Client: My target is an ABM domain-containing protein from Acetobacteraceae: MPCGQYVPATQHKPKDSPAMTTSPLTIVAEFRIAAEHRAHFLELCAYDSAHSVADEAGCQRFEAVSPSDDPQTIILLEVYDDEAAFEAHLATPHFKVFETGVKELGAELVSLRKAARMAPVA

The starting design is a 93-residue minibinder: GLSPAELAAVAAEYKAILRKFLAELAELIKDPDVSIDEIKKLARKYRKKFEPLAPSGNPSVHLILLVINIMLEFDDPEDLMEFARPPIRYFSQ

Predicted structure:
Amino acid sequence: MPCGQYVPATQHKPKDSPAMTTSPLTIVAEFRIAAEHRAHFLELCAYDSAHSVADEAGCQRFEAVSPSDDPQTIILLEVYDDEAAFEAHLATPHFKVFETGVKELGAELVSLRKAARMAPVA
Amino acid sequence: GLSPAELAAVAAEYKAILRKFLAELAELIKDPDVSIDEIKKLARKYRKKFEPLAPSGNPSVHLILLVINIMLEFDDPEDLMEFARPPIRYFSQ
Repeated sequence: MPCGQYVPATQHKPKDSPAMTTSPLTIVAEFRIAAEHRAHFLELCAYDSAHSVADEAGCQRFEAVSPSDDPQTIILLEVYDDEAAFEAHLATPHFKVFETGVKELGAELVSLRKAARMAPVA
Repeated sequence: GLSPAELAAVAAEYKAILRKFLAELAELIKDPDVSIDEIKKLARKYRKKFEPLAPSGNPSVHLILLVINIMLEFDDPEDLMEFARPPIRYFSQ
């Protein structure tokens, strides 16, 4: 029972409302990359994506998207079972490859946002 | 810059070198007692083969060289073998 838009204050059951429940954790990570490094960065993203989905039980989705009006921005859309699954992702060998490649290519992490999925519901 | 034919030739050479590297690496790490020096020697051998392809700008060449350079930073053979297994799967496709 994920996400805390629900408060069961007057139910017949004990007073504990459903906690901020475990729901899929969405990560939206925005990068900027110099045009000459874009292809290399996309390959790095493809590598991280393939292994995240294949090797992490807690990674549901990992997509890299290119905004149609801004070719120097790449956005990673990632979905994990919970925060612990995201922390596990950060400890993986494929994340080490990604992180090292980001530094070598000078890719800039513009923002990283954590979000609860509101639609569709699980 | 390189012509389309030259870029295709680089990609083909990359794949040939990669196939040999992955085959040798997979065989080497089957032995749980393999020394880290043997793994690193193999990684350096193939770094020398991939490096001449890097000026082409081929993204796959860049990625395999990145993986190799990280492999060369490990001090523990078990950590290195654990790091190397996912790349073997990825690049074998």

How does it sit on the target?

Consultant: Its third and fourth helices lie against a helical face. On binder helix 3, P59, H62 and L63 meet the target around H40, E43 and Y47, while L66, V67 and I70 cover the area around target V97 and T100. From helix 4, F83 reaches target P93 and V97, P86 and Y90 meet target H51, and R89 forms a salt bridge with target D55. Structures and outcomes alike are in silico predictions from a model's assessment of the interface, not measurements.

Client: What does L66F do?

Consultant: Binder L66 rests against target V97, T100 and G101. With phenylalanine, computed binding goes down sharply, and the binder has no reliable placement. Glycine lets a neighboring helix come close, so there may be too little room for a ring.

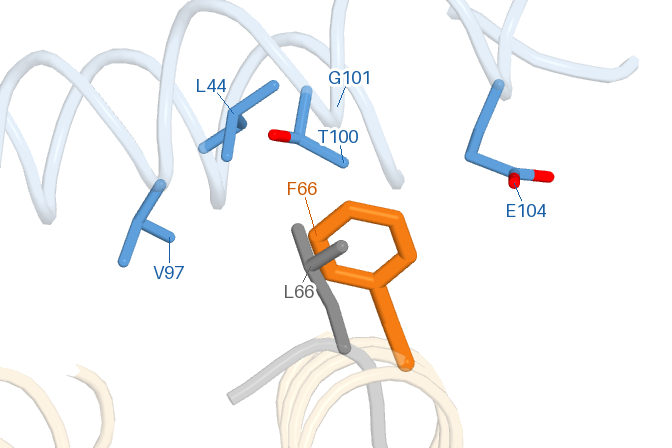
L66F near target V97, T100 and G101, with the old side chain gray, the new one orange and target residues blue. Here and below, any dashes link polar atoms that lie close in one sampled model; the text goes by what most predictions agree on, which may be fewer bonds.

Client: And P59L?

Consultant: P59, at the start of binder helix 3, touches target A39 and E43. The variant ranks far lower, with no dependable pose. Proline is compact and often suits a helix's first turn, so leucine may spoil either the fit or the local backbone shape.

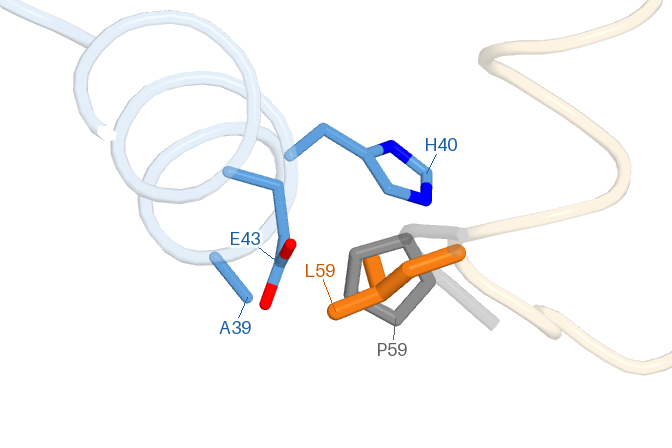
P59L beside target A39, H40 and E43.

Client: What about P86L?

Consultant: Binder P86 lies against target H51, with a backbone hydrogen bond to it. Predicted affinity decreases greatly. No clear binding arrangement emerges, but a longer greasy side chain may be ill suited to the polar patch around target H51 and D55.

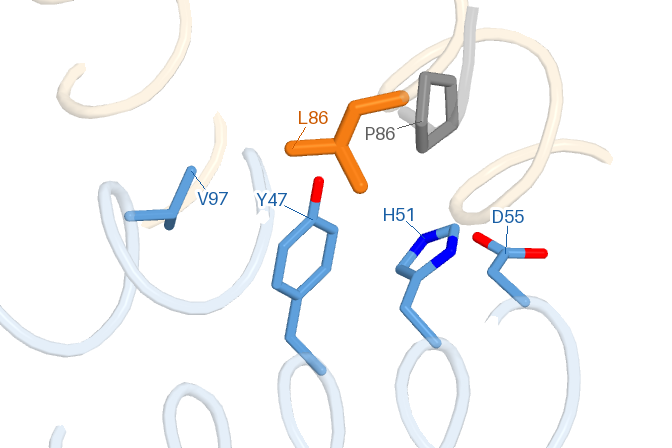
P86L laid onto the parent's pose, near target Y47, H51 and D55.

Client: How does P59A/L66V fare?

Consultant: These replace the proline on target A39 and E43 and the leucine on target V97, T100 and G101. The pair comes out far behind in the prediction. A59 only grazes target L105, and V66 keeps just T100. Both smaller side chains seem to leave surface uncovered, though their effects can't be separated.

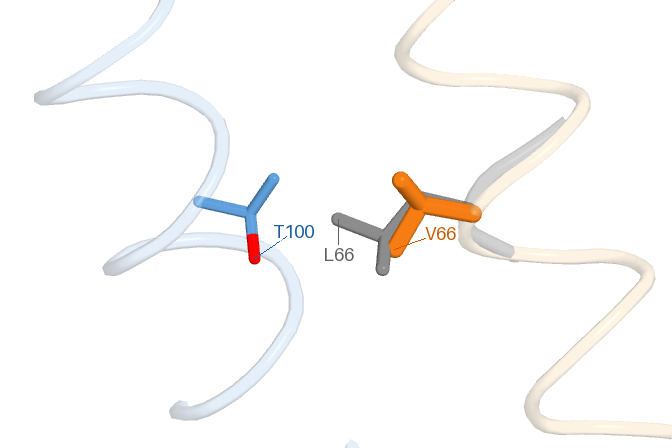
L66V beside target T100, with the old binder laid onto the new pose.

Client: What happens with L63F?

Consultant: Binder L63 sits against target E43 and Y47. The predicted effect is strongly negative, and the pose becomes uncertain. A rigid ring may not fit where leucine lies between the helices.

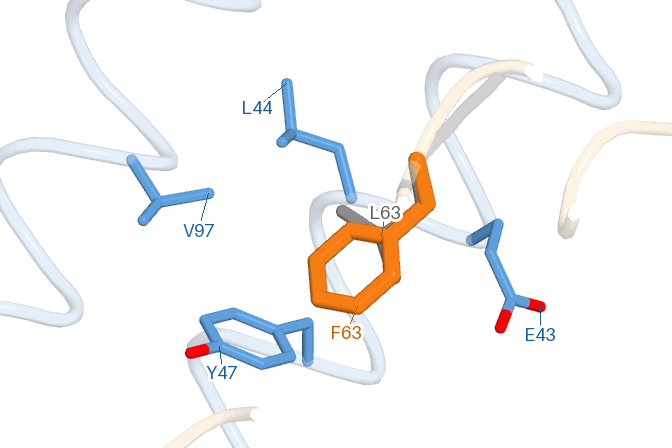
L63F laid onto the parent's pose, near target E43, L44 and Y47.

Client: And S60K?

Consultant: Binder S60 only brushes target E43. Computed binding goes up, and S60K joins the parent sequence, the best design so far, against which each variant is compared. K60 lies along E43 and forms a salt bridge with it, while binder Y90 gains contact with target A46. Lysine probably helps by supplying the reach and positive charge that serine lacks.

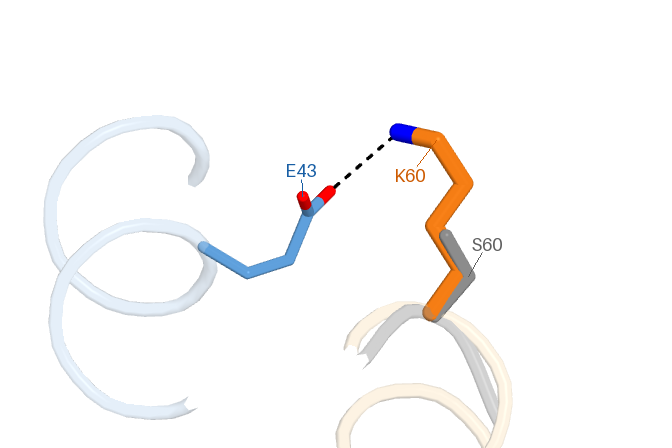
S60K beside target E43.

Client: What does H62R do?

Consultant: Binder H62 touches target H40 and L105 and, in this parent sequence, hydrogen bonds to target E104. Arginine ranks much lower and leaves the placement unresolved. Although it could in principle pair with E104, its long chain may not reproduce the fit of a compact polar ring.

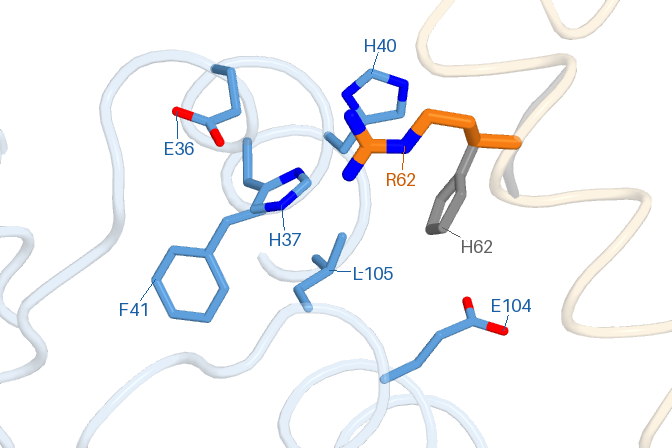
H62R laid onto the parent's pose, near target H40, E104 and L105.

Client: How about I70F/P86K?

Consultant: Binder I70 covers target K96, V97 and T100, and P86 still meets target H51. The pair comes out ahead in the prediction, so both enter the parent sequence. F70 covers target P93, K96 and V97, while K86 rests on H51 and forms a salt bridge with target D55.

Nearby contacts shift too. Binder V67 moves from target V97 to Y47, Y90 hydrogen bonds to the Y47 backbone, and L63 and L66 lose target E43 and V97, respectively. The broader ring, the new charge pair or both could explain the gain.

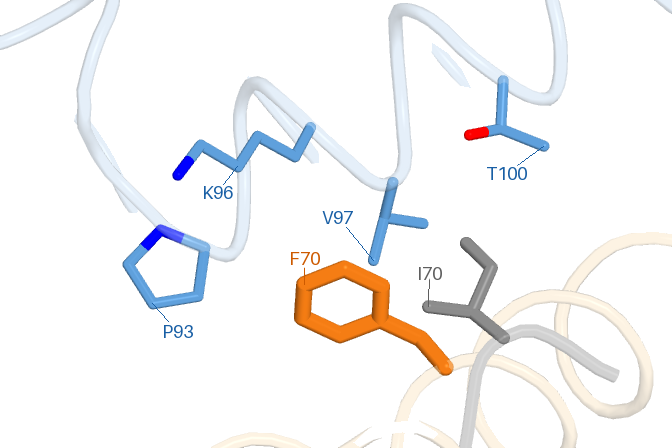
I70F among target P93, K96, V97 and T100.

Client: What comes of P59Q/Y90H?

Consultant: Binder P59 now touches target A39, H40 and E43. Y90 spreads over target A46, Y47, A50 and H51, besides bonding to the Y47 backbone. Computed binding goes down steeply, with no trustworthy pose. More polar replacements may weaken the packing at both sites, but neither can be blamed alone.

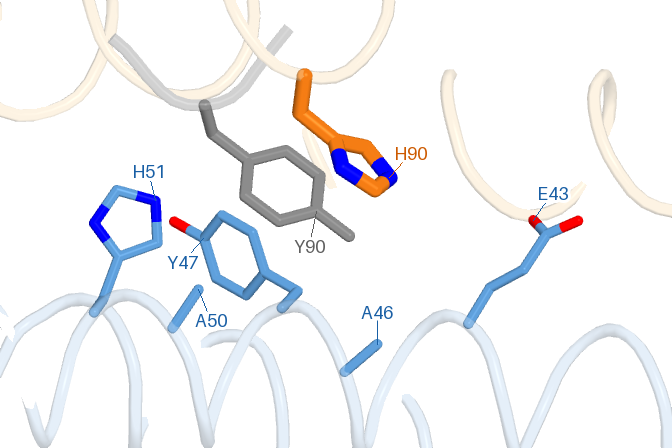
Y90H near target A46, Y47, A50 and H51.

Client: And K86L?

Consultant: Binder K86 contacts target H51 and pairs with D55. The variant falls far behind in the prediction. L86 touches target H51 and P93 but cannot make the salt bridge, and binder F70 loses P93. Leucine has now ranked below both proline and lysine here, which suggests a poor fit beyond the missing charge.

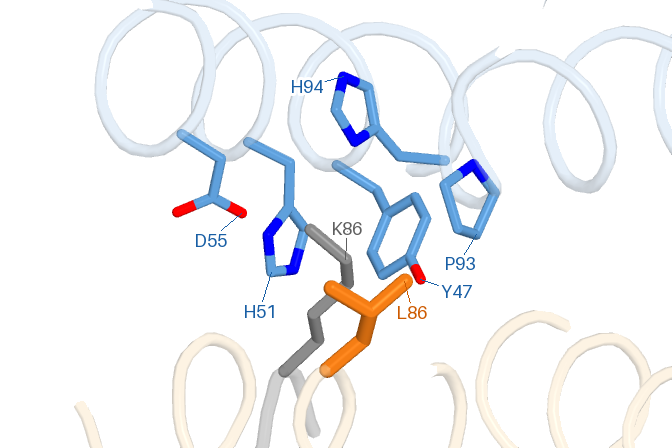
K86L near target H51, D55 and P93.

Client: What about K86R?

Consultant: The same lysine contacts, target H51 and D55, are at stake. Predicted affinity is about unchanged, and the parent sequence keeps K86. R86 preserves the H51 contact and the salt bridge, touches target P93 and hydrogen bonds to target H94. Either long, positive side chain seems to serve, and the added contacts bring no clear benefit.

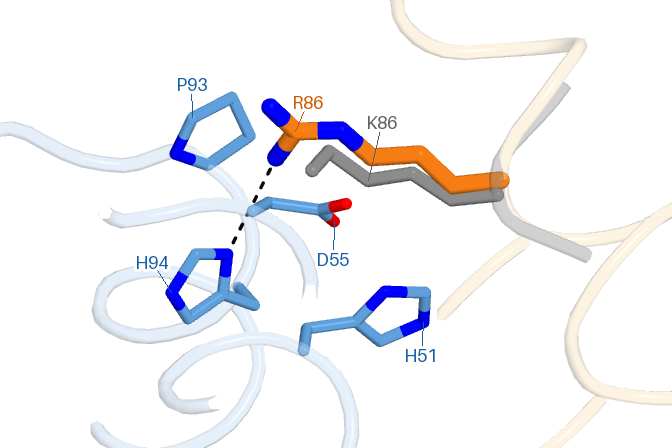
K86R among target H51, D55, P93 and H94.

Client: How does P59L behave in this parent sequence?

Consultant: The proline here lies against target A39, H40 and E43. The predicted effect is again strongly negative, with no settled pose. The substitutions gained since the start apparently do not relax the preference for proline.

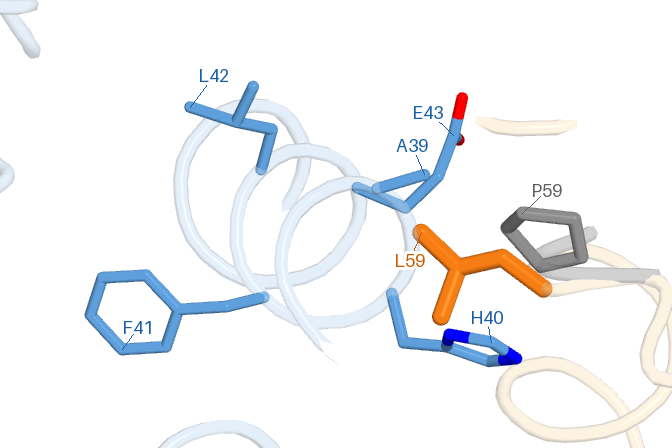
P59L laid onto the parent's pose, near target A39, H40 and E43.

Client: And L63R?

Consultant: At this stage binder L63 touches only target Y47. The variant ranks far lower and cannot be placed reliably. Target E43 offers an opposite charge nearby, but arginine may be too long, or too costly to shield from water.

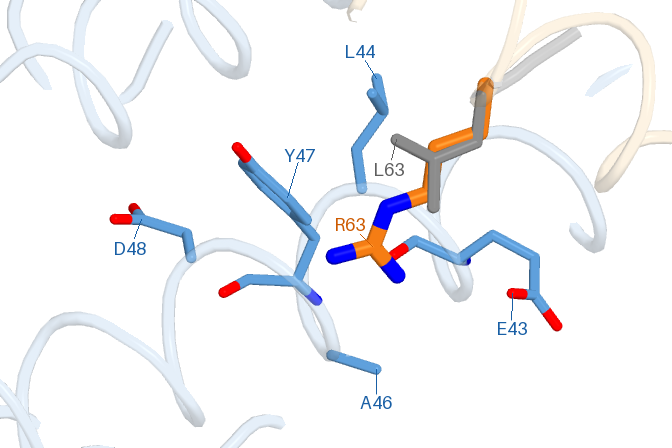
L63R laid onto the parent's pose, near target E43, Y47 and D48.

Client: What does E73D do?

Consultant: E73, on binder helix 3, has no lasting contact with the target. Predicted affinity decreases. D73 makes no steady contact either. Elsewhere, binder L63 regains target E43 and F91 reaches target Y47, while F83 loses target V97 and Y90 loses its bond to the Y47 backbone. These mixed shifts don't clearly explain the result.

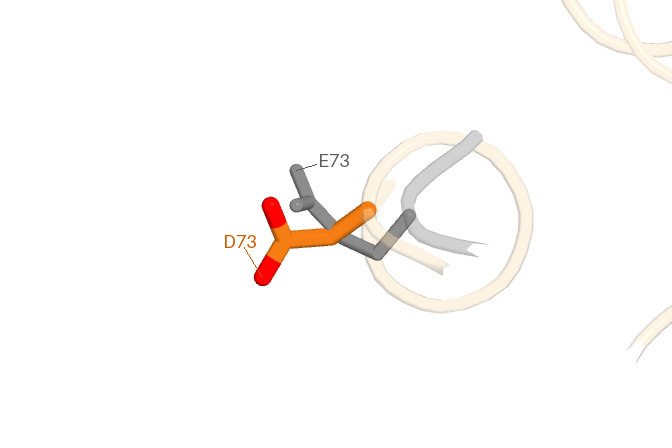
E73D, with no target residue close enough to be drawn.

Client: How about L66Q/F83I?

Consultant: Binder L66 rests on target T100 and G101, and F83 on target P93 and V97. Computed binding goes down by a wide margin, and no firm pose remains. A polar amide at 66 and the loss of the ring at 83 could each weaken this largely nonpolar patch, though their shares are unknown.

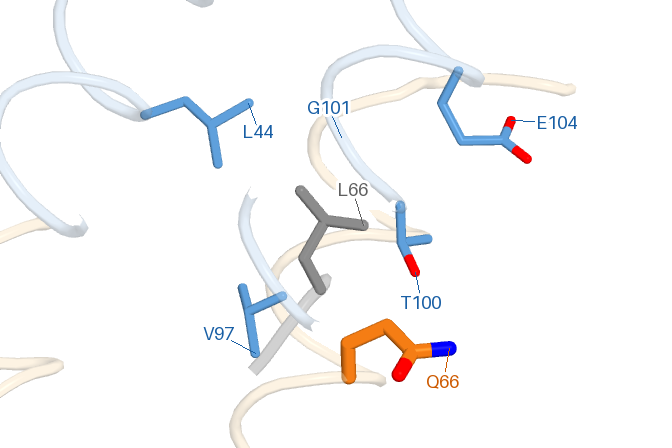
L66Q near target V97, T100 and G101.

Client: And L63H/Y90R?

Consultant: Both original binder residues touch target Y47, and Y90 also covers target A46, A50 and H51. The pair comes out far behind in the prediction, without a credible pose. Losing hydrophobic packing around Y47 is a plausible cause, but neither substitution is tested alone.

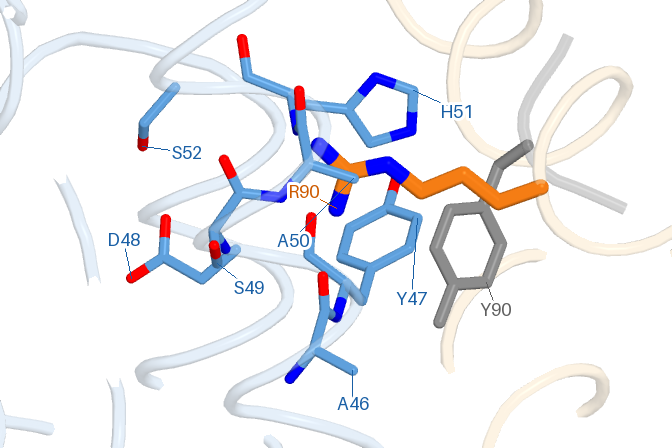
Y90R laid onto the parent's pose, near target A46, Y47, A50 and H51.

Client: What happens with P87E?

Consultant: P87, on binder helix 4, makes no consistent contact with the target. Predicted affinity increases, and P87E is carried into the parent sequence. E87 lies against target Y47 and hydrogen bonds to both Y47 and H51. Binder L63 regains target E43, while F83 loses target V97. K86 gives up target H51 and its salt bridge, though it touches D55. Glutamate can accept hydrogen bonds from both tyrosine and histidine, which probably outweighs those losses.

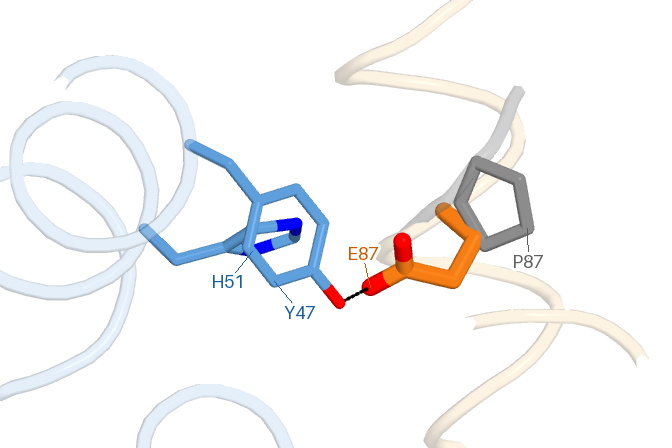
P87E beside target Y47 and H51.

Client: And E87Y?

Consultant: This replaces the glutamate bonded to target Y47 and H51. The variant ranks much lower. Y87 finds no stable contact, binder K60 stops packing against target E43, and binder R89 loses a hydrogen bond to H51. That supports the inference that the carboxylate's bonds matter here, rather than bulk.

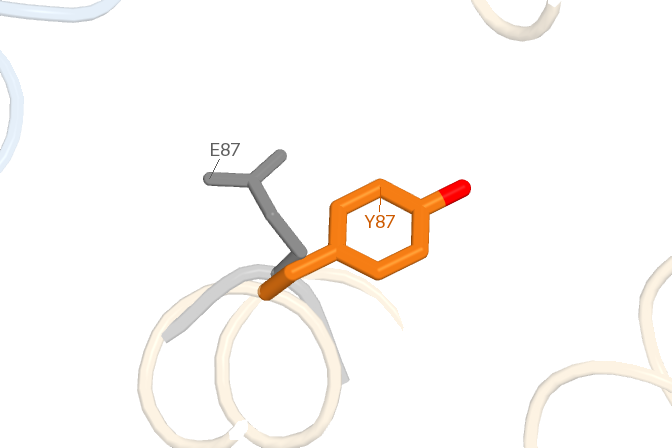
E87Y with the old binder laid onto the new pose and no target residue close enough to be drawn.

Client: What about R89I?

Consultant: Binder R89 hydrogen bonds to target H51 and forms a salt bridge with D55. Computed binding holds about level, and the parent sequence keeps R89. I89 has no persistent target contact, so the arginine's bonds appear to add little, perhaps because water competes for them.

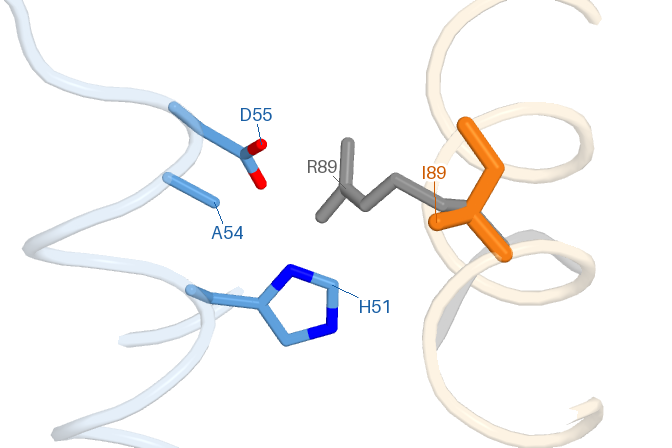
R89I near target H51, A54 and D55.

Client: Which design ranks highest overall?

Consultant: The one carrying S60K/I70F/P86K/P87E. It comes out far ahead of the start in the prediction, with a confidently modelled interface: GLSPAELAAVAAEYKAILRKFLAELAELIKDPDVSIDEIKKLARKYRKKFEPLAPSGNPKVHLILLVINFMLEFDDPEDLMEFARKEIRYFSQ

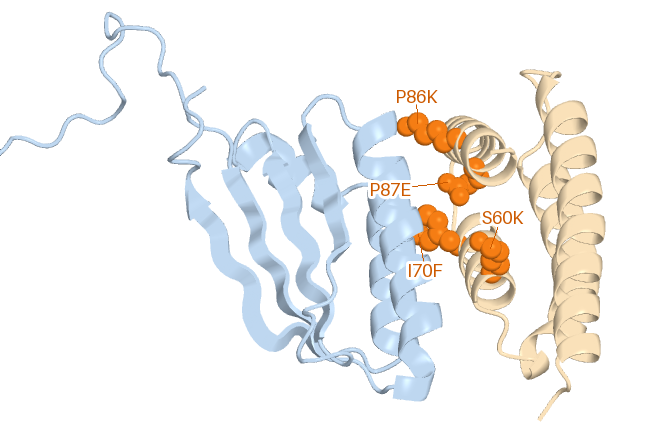
The whole final complex, with the target pale blue, the binder pale orange and the side chains of S60K/I70F/P86K/P87E as orange spheres.

Client: So what does this target want from a binder?

Consultant: The predictions favor a closely fitted helix 3. That means proline at 59 against target A39, H40 and E43, histidine at 62 by target H40, E104 and L105, and leucines at 63 and 66, facing target Y47 and the T100 and G101 patch, respectively. The favored design also puts aromatic F70, F74 and F83 around target P93, and Y90 over target Y47, A50 and H51, although no variant isolates their individual value.

Around that packing, the predictions favor polar side chains that reach a partner: lysine at 60 for target E43, glutamate at 87 for target Y47 and H51, and lysine or arginine at 86 near target D55. Binder position 89 tolerates isoleucine despite losing its salt bridge.

They disfavor leucine at 59 or 86, phenylalanine at 63 or 66, arginine at 62 or 63, and tyrosine at 87. Even shortening binder E73, which has no steady target contact, lowers predicted affinity, so a conservative substitution outside the contact patch still needs checking.